Design review of a nanobody against a DUF2750 domain-containing protein

The target is a DUF2750 domain-containing protein from Mycobacteriales, or possibly one domain of it.

Target sequence: MDETSAGAAAAAILDELVGPFYDADGVTGYLGLDGDDLARMVAAEQVIWVPLAGGTPVFPAWQFPDGRWVDERLLTVWQALRRAAEPWTAACWMCAPSADLDDQTAITYLTRGPRDPRRLDTVLARASEDGARWLQ

Starting nanobody: QVQLQESGGGLVQAGGSLRLSCVASGRTSGIIANVWFRQAPGKERKFVAAIIAGITYYAESVKGRFTISRDNAKNTVHLQMNSLKPEDTAVYYCHSIDGENLESYWGKGTQVTVSS

Modelled complex:
């Protein structure tokens, strides 16, 4: 983090860690989703989202690594974390590098590493352990 | 509404240590991020350390010397400051954000003065 960030609130730190974001129009127009479909996906945890002040959802761009649909591996991790945490907590967890993941984020580890199904198992085990600690 | 109260500041000689605390009260269950900032006289408020969803972050100038931690049972965030330098002299502010709605909260600050 940059020491010269003047007067920065934690919201700015969260934005830098988790962003950039699409708003709802960005997701629906660019990715070919219907607006009503997007609202249903949000309600059903079928897309990764975080609330802005006031509650309006925004959508981290990293969930669409091939530019089309939510990556199913990332969505599985999101859903596991959401059982234990609010949306911002879950999103931040996915964006934080970890030594257990070869100093990568869960996102990079799953989407840019070798295509090994055991990688998802590793991330889910971490998510379960951390989620359990959060509920304490 | 969340209230934050810092404590643990004071006057210390260079090379010494202080432990700052920030106690949160009110509706604290949604707080995801706890951050320490500092502000020297006439300077902008600068990032020192953060703990966000259990992950710690530090400004380069304090890495290896400062440690942030959170005691969830007591709703308290600590900043352990070792090997203090005169350049660390500042008012230290506790800052928190609620992960449900991004409401943010600030403490009133605690003075740290490091003498040569």
């Amino acid at each position: 983090m940059d020491e010269t960030s003047a007067g920065a609130a934690a919201a700015a730190i969260l934005d830098e860690l988790v962003g950039p974001f699409y708003d709802a129009d960005g997701v629906t127009g660019y990715l070919g989703l219907d607006g009503d479909d997007l609202a249903r996906m949000v309600a059903a945890e079928q897309v990764i989202w975080v609330p802005l002040a006031g509650g309006t959802p925004v959508f981290p761009a990293w969930q669409f690594p091939d530019g089309r649909w939510v990556d199913e591996r990332l969505l599985t991790v999101w859903q596991a974390l959401r059982r234990a945490a609010e949306p911002w907590t879950a999103a931040c967890w996915m964006c934080a590098p970890s030594a257990d993941l070869d100093d990568q984020t869960a996102i990079t580890y799953l989407t840019r590493g070798p295509r090994d199904p055991r990688r998802l198992d590793t991330v889910l085990a971490r998510a379960s352990e951390d989620g359990a600690r959060w509920l304490q | 509404q969340v209230q934050l109260q810092e404590s643990g500041g004071g006057l210390v000689q260079a090379g010494g240590s202080l432990r700052l605390s920030c106690v949160a009260s009110g509706r604290t269950s949604g707080i995801i991020a706890n951050v320490w900032f500092r502000q020297a006289p006439g300077k902008e408020r600068k990032f020192v350390a953060a703990i966000i969803a259990g992950i710690t972050y530090y400004a380069e100038s304090v890495k290896g010397r400062f440690t942030i931690s959170r005691d969830n049972a007591k709703n308290t965030v600590h900043l352990q400051m070792n090997s203090l330098k005169p350049e660390d002299t500042a008012v230290y502010y506790c800052h928190s954000i609620d992960g449900e709605n991004l409401e943010s909260y600030w403490g009133k600050g605690t003075q740290v003065t490091v003498s040569s």

The site is mostly helical. It takes in the target's Ala6 to Leu17 and Trp88 to Trp93, along with Trp134 and loop residues such as Glu86, Ala96 and Pro97. Numbering is sequential along each chain and follows no antibody scheme. All structures and binding effects here are computed, and however reasonable they look, none has been measured.

Every swap is in the binder, and each variant is made from the best design so far, called the reference. The first reference is the starting nanobody, which the modelling cannot place reliably on the target.

Gly30Ser, in CDR1, leaves predicted binding about the same. Serine adds a small polar side chain, but the placement remains uncertain, and the swap is not kept.

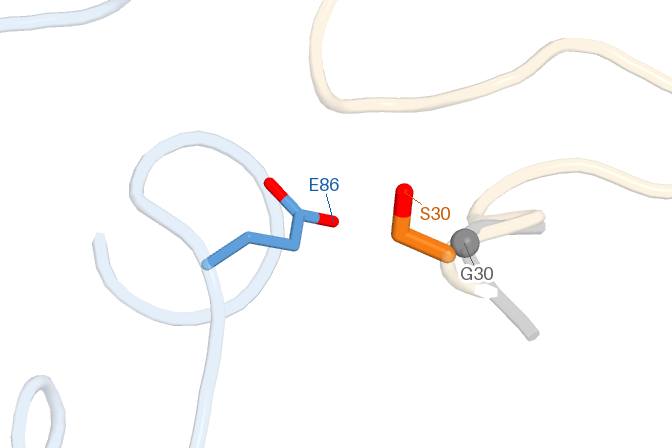
Close-up of Gly30Ser near the target's Glu86, with the old side chain in gray, the new one in orange and target residues in blue. These views use one predicted model apiece and draw its polar contacts as dashes; the text goes by what most predictions agree on, which may be fewer bonds.

Ile52Trp, in CDR2, gives a poorer predicted binder. Tryptophan is much bulkier than isoleucine, but neither design has a dependable pose in which to look for crowding. Ile52 stays.

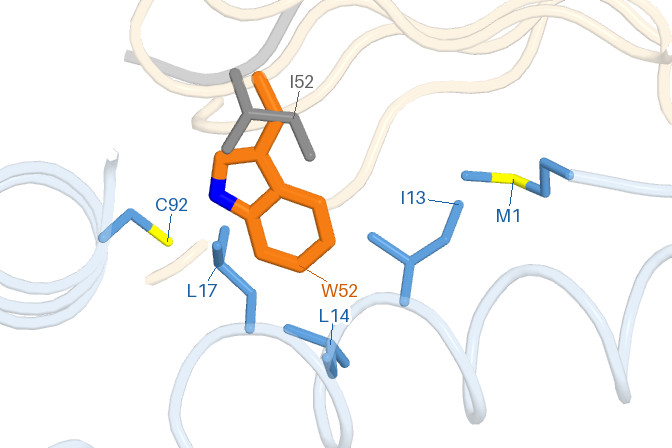
Close-up of Ile52Trp with the target's Ile13, Leu14, Leu17 and Cys92.

Ser29Gly, in CDR1, makes no real difference to predicted binding. Removing the side chain does not settle the binder onto the target, and the reference keeps Ser29.

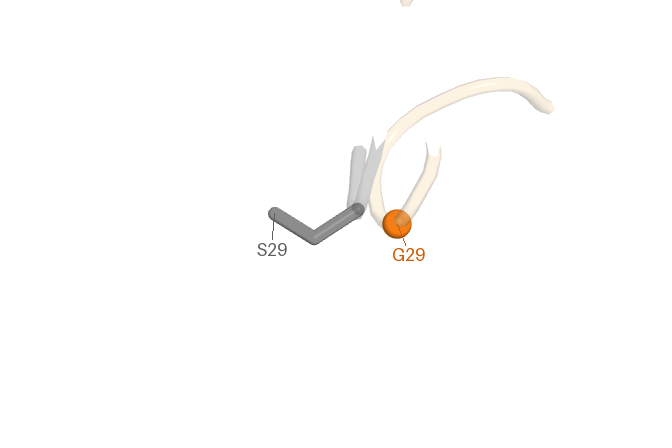
Close-up of Ser29Gly, with no target residue near enough to be drawn.

The variant combining Ile32Val in CDR1 with His95Ile and Leu102Glu in CDR3 is a poorer predicted binder. There are no trustworthy contacts to explain this, and no single swap can be blamed. All are dropped.

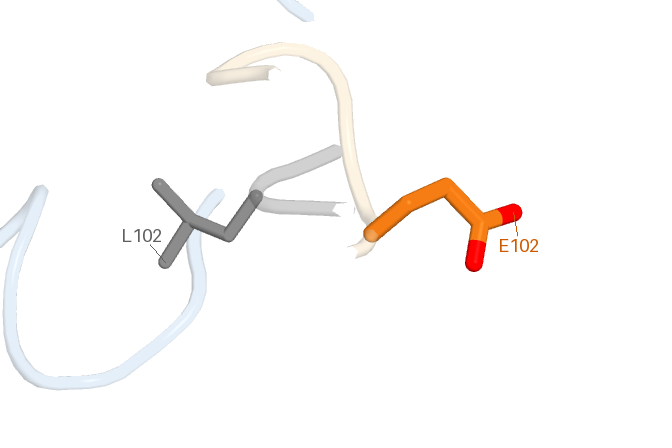
Close-up of Leu102Glu, with no target residue near enough to be drawn.

Ala53Met in CDR2, together with His95Phe and Gly99Ile in CDR3, yields a poorer predicted binder. Each swap adds hydrophobic bulk, yet the pose stays unresolved and their effects cannot be separated. The starting nanobody remains the reference.

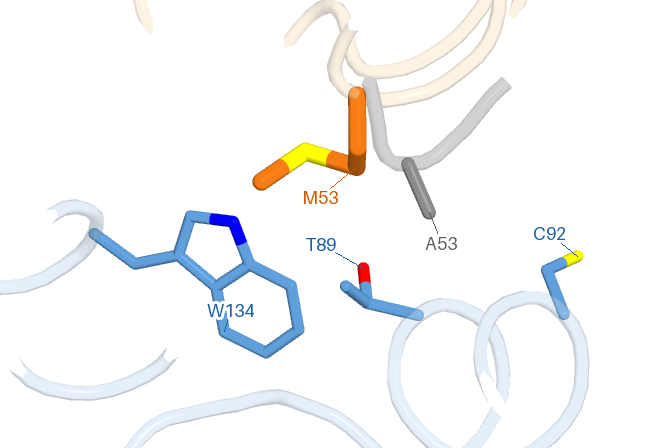
Close-up of Ala53Met with the target's Thr89, Cys92 and Trp134.

Ala53Phe on its own makes a better predicted binder and becomes the reference. The nanobody now takes a credible pose, with Phe53 nestled against the target's Cys92, Trp93, Ala96 and Trp134. A large nonpolar ring suits this tryptophan-rich patch, and it probably provides an anchor that alanine's methyl group is too small to offer.

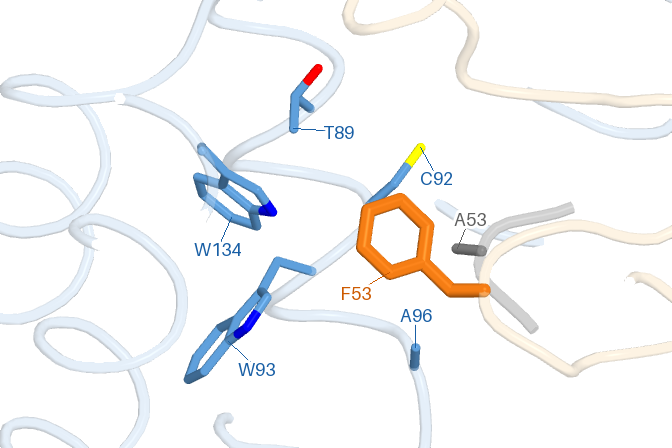
Close-up of Ala53Phe with the target's Cys92, Trp93, Ala96 and Trp134.

With Gly54Asn, next door in CDR2, predicted binding is essentially unchanged. Gly54 has no lasting contact with the target, whereas Asn54 forms a hydrogen bond to the backbone of its Pro97. Elsewhere, the binder's Ile52, Ile55 and Leu102 pick up the target's Cys92, Leu17 and Leu14 respectively, while framework Phe47 loses the target's Ala9. The new hydrogen bond may do little more than replace one with water. Gly54 is retained.

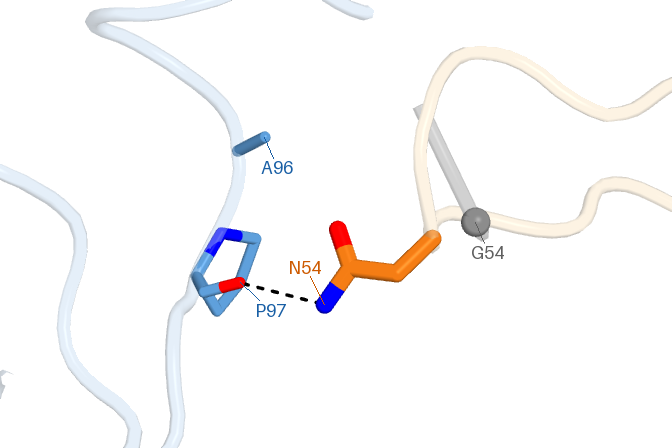
Close-up of Gly54Asn with the target's Ala96 and Pro97.

Ile32Leu in CDR1, Tyr57Phe in CDR2 and Glu100Asn in CDR3 together produce a better predicted binder, and all are carried forward. Leu32 keeps isoleucine's contacts with the target's Trp88 and Thr89 and also reaches Cys92. Phe57 lies against the target's Ile13 and Glu16, just as tyrosine does. Glu100 presses its negative charge close to the target's Glu86, while neutral Asn100 only grazes that residue, which plausibly relieves repulsion.

The binder's Ile52 also trades the target's Ile13 for Cys92, and Ile55 and Leu102 gain the target's Leu17 and Leu14. The same gains appear with Gly54Asn, so they are unlikely to explain the improvement. This variant alone cannot say which swap does.

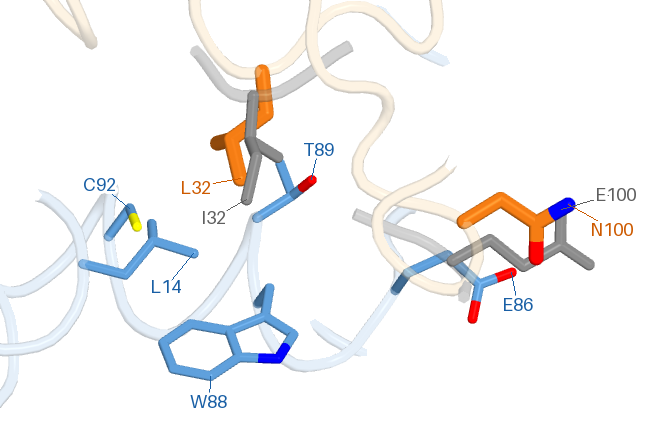
Close-up of Ile32Leu and Glu100Asn with the target's Glu86, Trp88, Thr89 and Cys92.

Ala33Leu, in CDR1, gives a better predicted binder and is the new reference. Alanine makes no consistent contact, but leucine extends to Ala10 and Ile13 on the target's N-terminal helix. It seems to fill a nonpolar gap, a gain that outweighs the binder's Phe57 slipping off the target's Glu16.

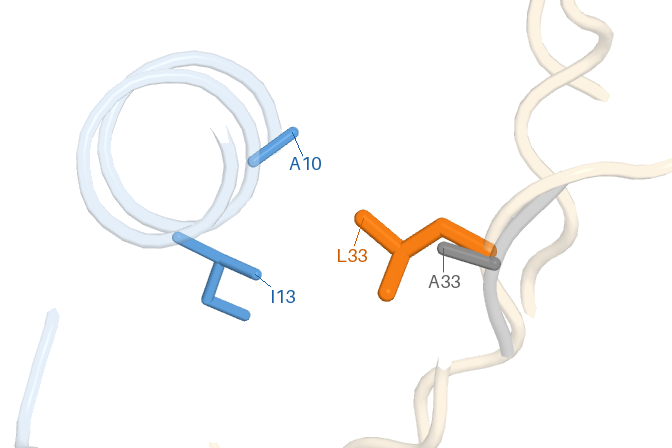
Close-up of Ala33Leu with the target's Ala10 and Ile13.

Asn100Glu restores the original CDR3 residue, and the result is a poorer predicted binder. Where asparagine only brushes the target's Glu86, glutamate again sits against it, bringing like charges together. This isolates one swap from the earlier combination and supports the idea that removing the repulsion helps. Asn100 stays.

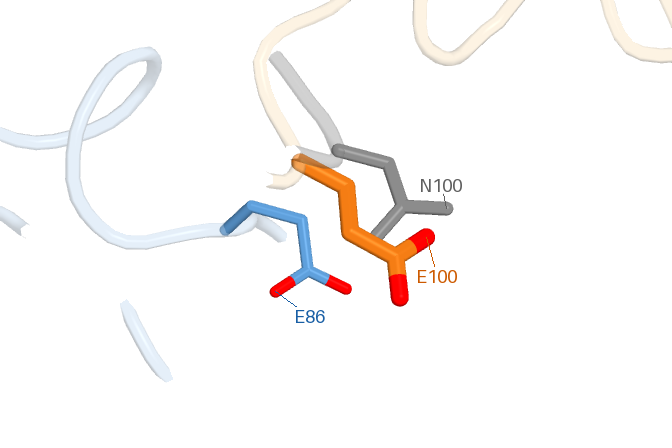
Close-up of Asn100Glu with the target's Glu86.

Phe53Tyr turns the reference into a far poorer predicted binder. The ring still meets the target's Cys92, Trp93 and Ala96, but no longer Trp134. The binder's Leu32 and Leu102 also lose the target's Thr89 and Leu14, while Phe57 and Asn100 move against the target's Glu16 and Glu86. The added hydroxyl may be too large or too polar for this spot, shifting the whole binder. The reference keeps phenylalanine.

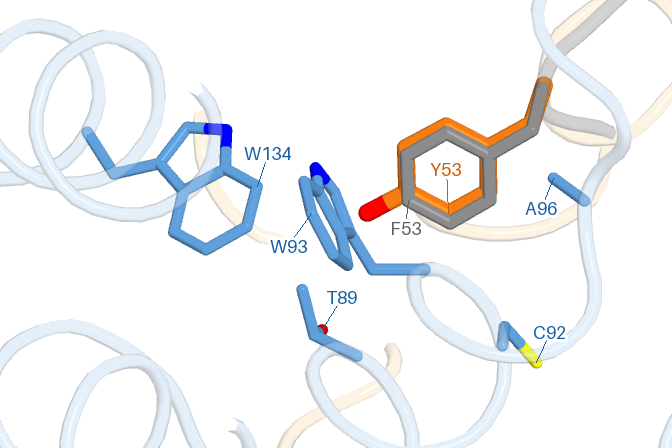
Close-up of Phe53Tyr with the target's Cys92, Trp93, Ala96 and Trp134.

The Leu102Gly variant, changed in CDR3, is a far poorer predicted binder. Leucine rests against the target's Leu14 and Trp88, bridging the two helical stretches, and glycine holds on to neither. Lost hydrophobic burial is the likely cause, perhaps compounded by a more flexible loop. Leu102 is kept.

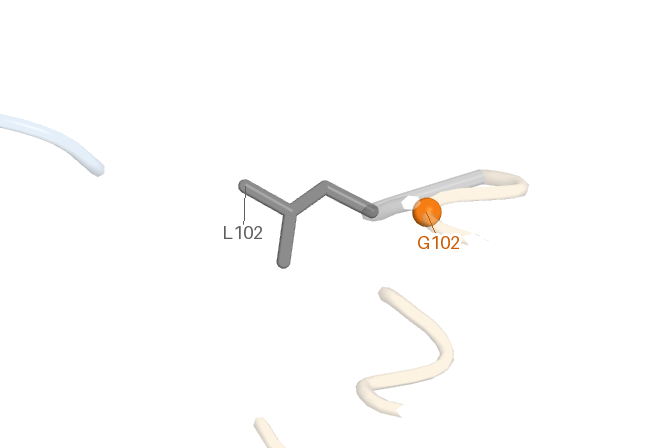
Close-up of Leu102Gly, with no target residue near enough to be drawn.

Phe53Ile results in a far poorer predicted binder. Isoleucine keeps the target's Cys92 but falls short of Trp93, Ala96 and Trp134. The binder's Leu102 moves from the target's Leu14 to its Leu52, and Asn100 closes in on the target's Glu86. Hydrophobicity alone is apparently not enough at position 53, where the reach and flat shape of the ring seem to matter. Phe53 remains.

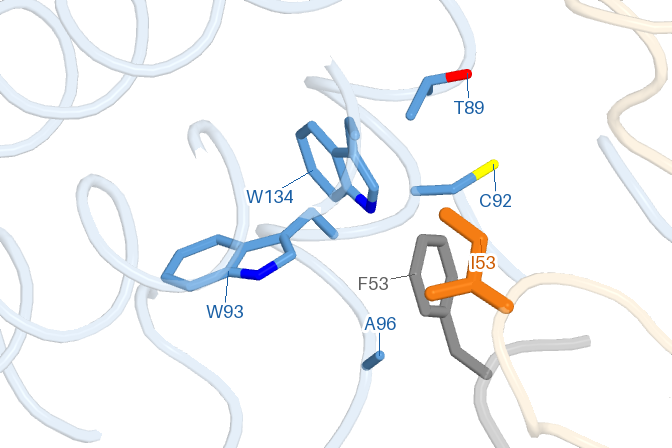
Close-up of Phe53Ile with the target's Cys92, Trp93, Ala96 and Trp134.

Gly99Ala, in CDR3, gives neither a better nor a poorer predicted binder. Glycine skims the target's Glu86, Trp88 and Thr89. Alanine makes firmer contact with Glu86, while the binder's Leu32 loses the target's Thr89. A methyl group probably gains little from an acidic neighbor, and the swap is not adopted.

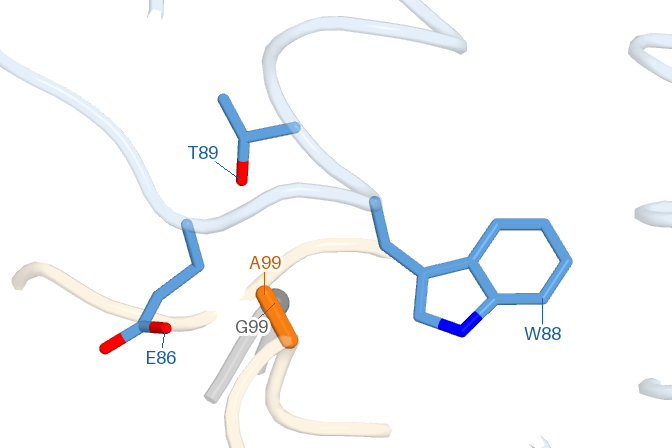
Close-up of Gly99Ala with the target's Glu86, Trp88 and Thr89.

Combining Ala50Gly, Ile52Leu and Phe57Pro, all in CDR2, makes a far poorer predicted binder. Position 50 gives up a faint contact with the target's Ile13, but Leu52 still meets the target's Leu17 and Cys92, and Pro57 still meets Ile13. Such small contact changes do not explain so large a drop. Glycine and proline may disturb the backbone that presents Phe53, though no swap is isolated here. None is kept.

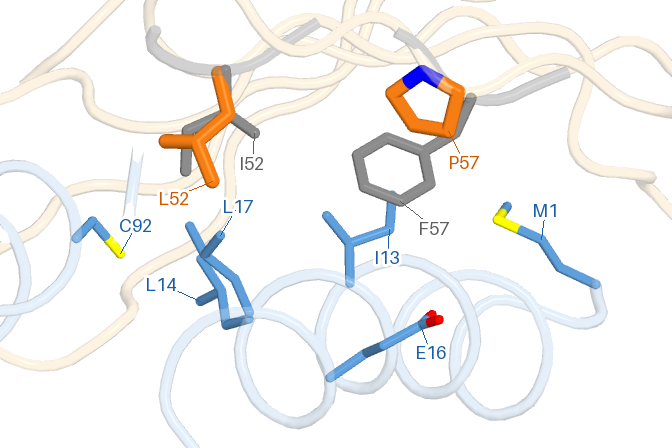
Close-up of Ile52Leu and Phe57Pro with the target's Ile13, Glu16, Leu17 and Cys92.

The best design overall is the reference established by Ala33Leu, which also carries Ile32Leu, Ala53Phe, Tyr57Phe and Glu100Asn. It is a far better predicted binder than the starting nanobody, and its interface is modelled with confidence.

Final sequence: QVQLQESGGGLVQAGGSLRLSCVASGRTSGILLNVWFRQAPGKERKFVAAIIFGITFYAESVKGRFTISRDNAKNTVHLQMNSLKPEDTAVYYCHSIDGNNLESYWGKGTQVTVSS

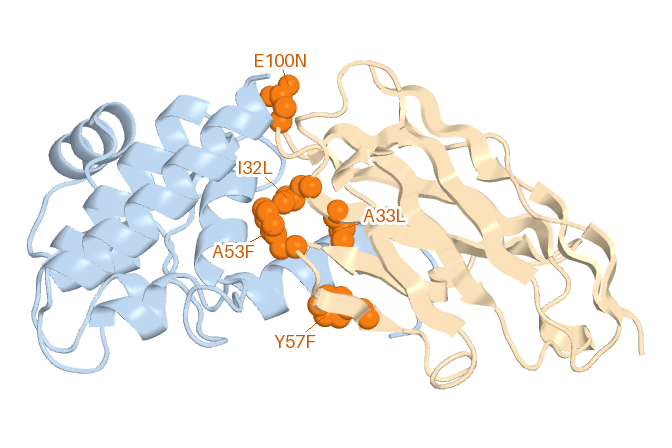
The whole final complex, with the target in pale blue, the binder in pale orange and the side chains that differ from the start as orange spheres.

For this target, the predictions favor a broad nonpolar interface built on three binder positions. Position 53 is best served by phenylalanine, lying against the target's Cys92, Trp93, Ala96 and Trp134. Position 102 calls for a hydrophobic side chain such as leucine to span the target's Leu14 and Trp88, and position 33 for one long enough to reach the target's Ala10 and Ile13.

Around these, the binder's Leu32, Ile52, Ile55 and Phe57 cover both helical stretches, Ile97 meets the target's Ala10, and framework Phe37 and Trp106 meet its Ala6. The binder's Ser29 adds a hydrogen bond to the backbone of the target's Trp134. The individual worth of these contacts is untested in this pose.

The predictions also favor a neutral residue at position 100, beside the target's Glu86, and show no benefit from asparagine at 54 or alanine at 99. They argue against tyrosine or isoleucine at 53, glycine at 102 and a negative charge at 100, and suggest caution with new glycines and prolines in CDR2.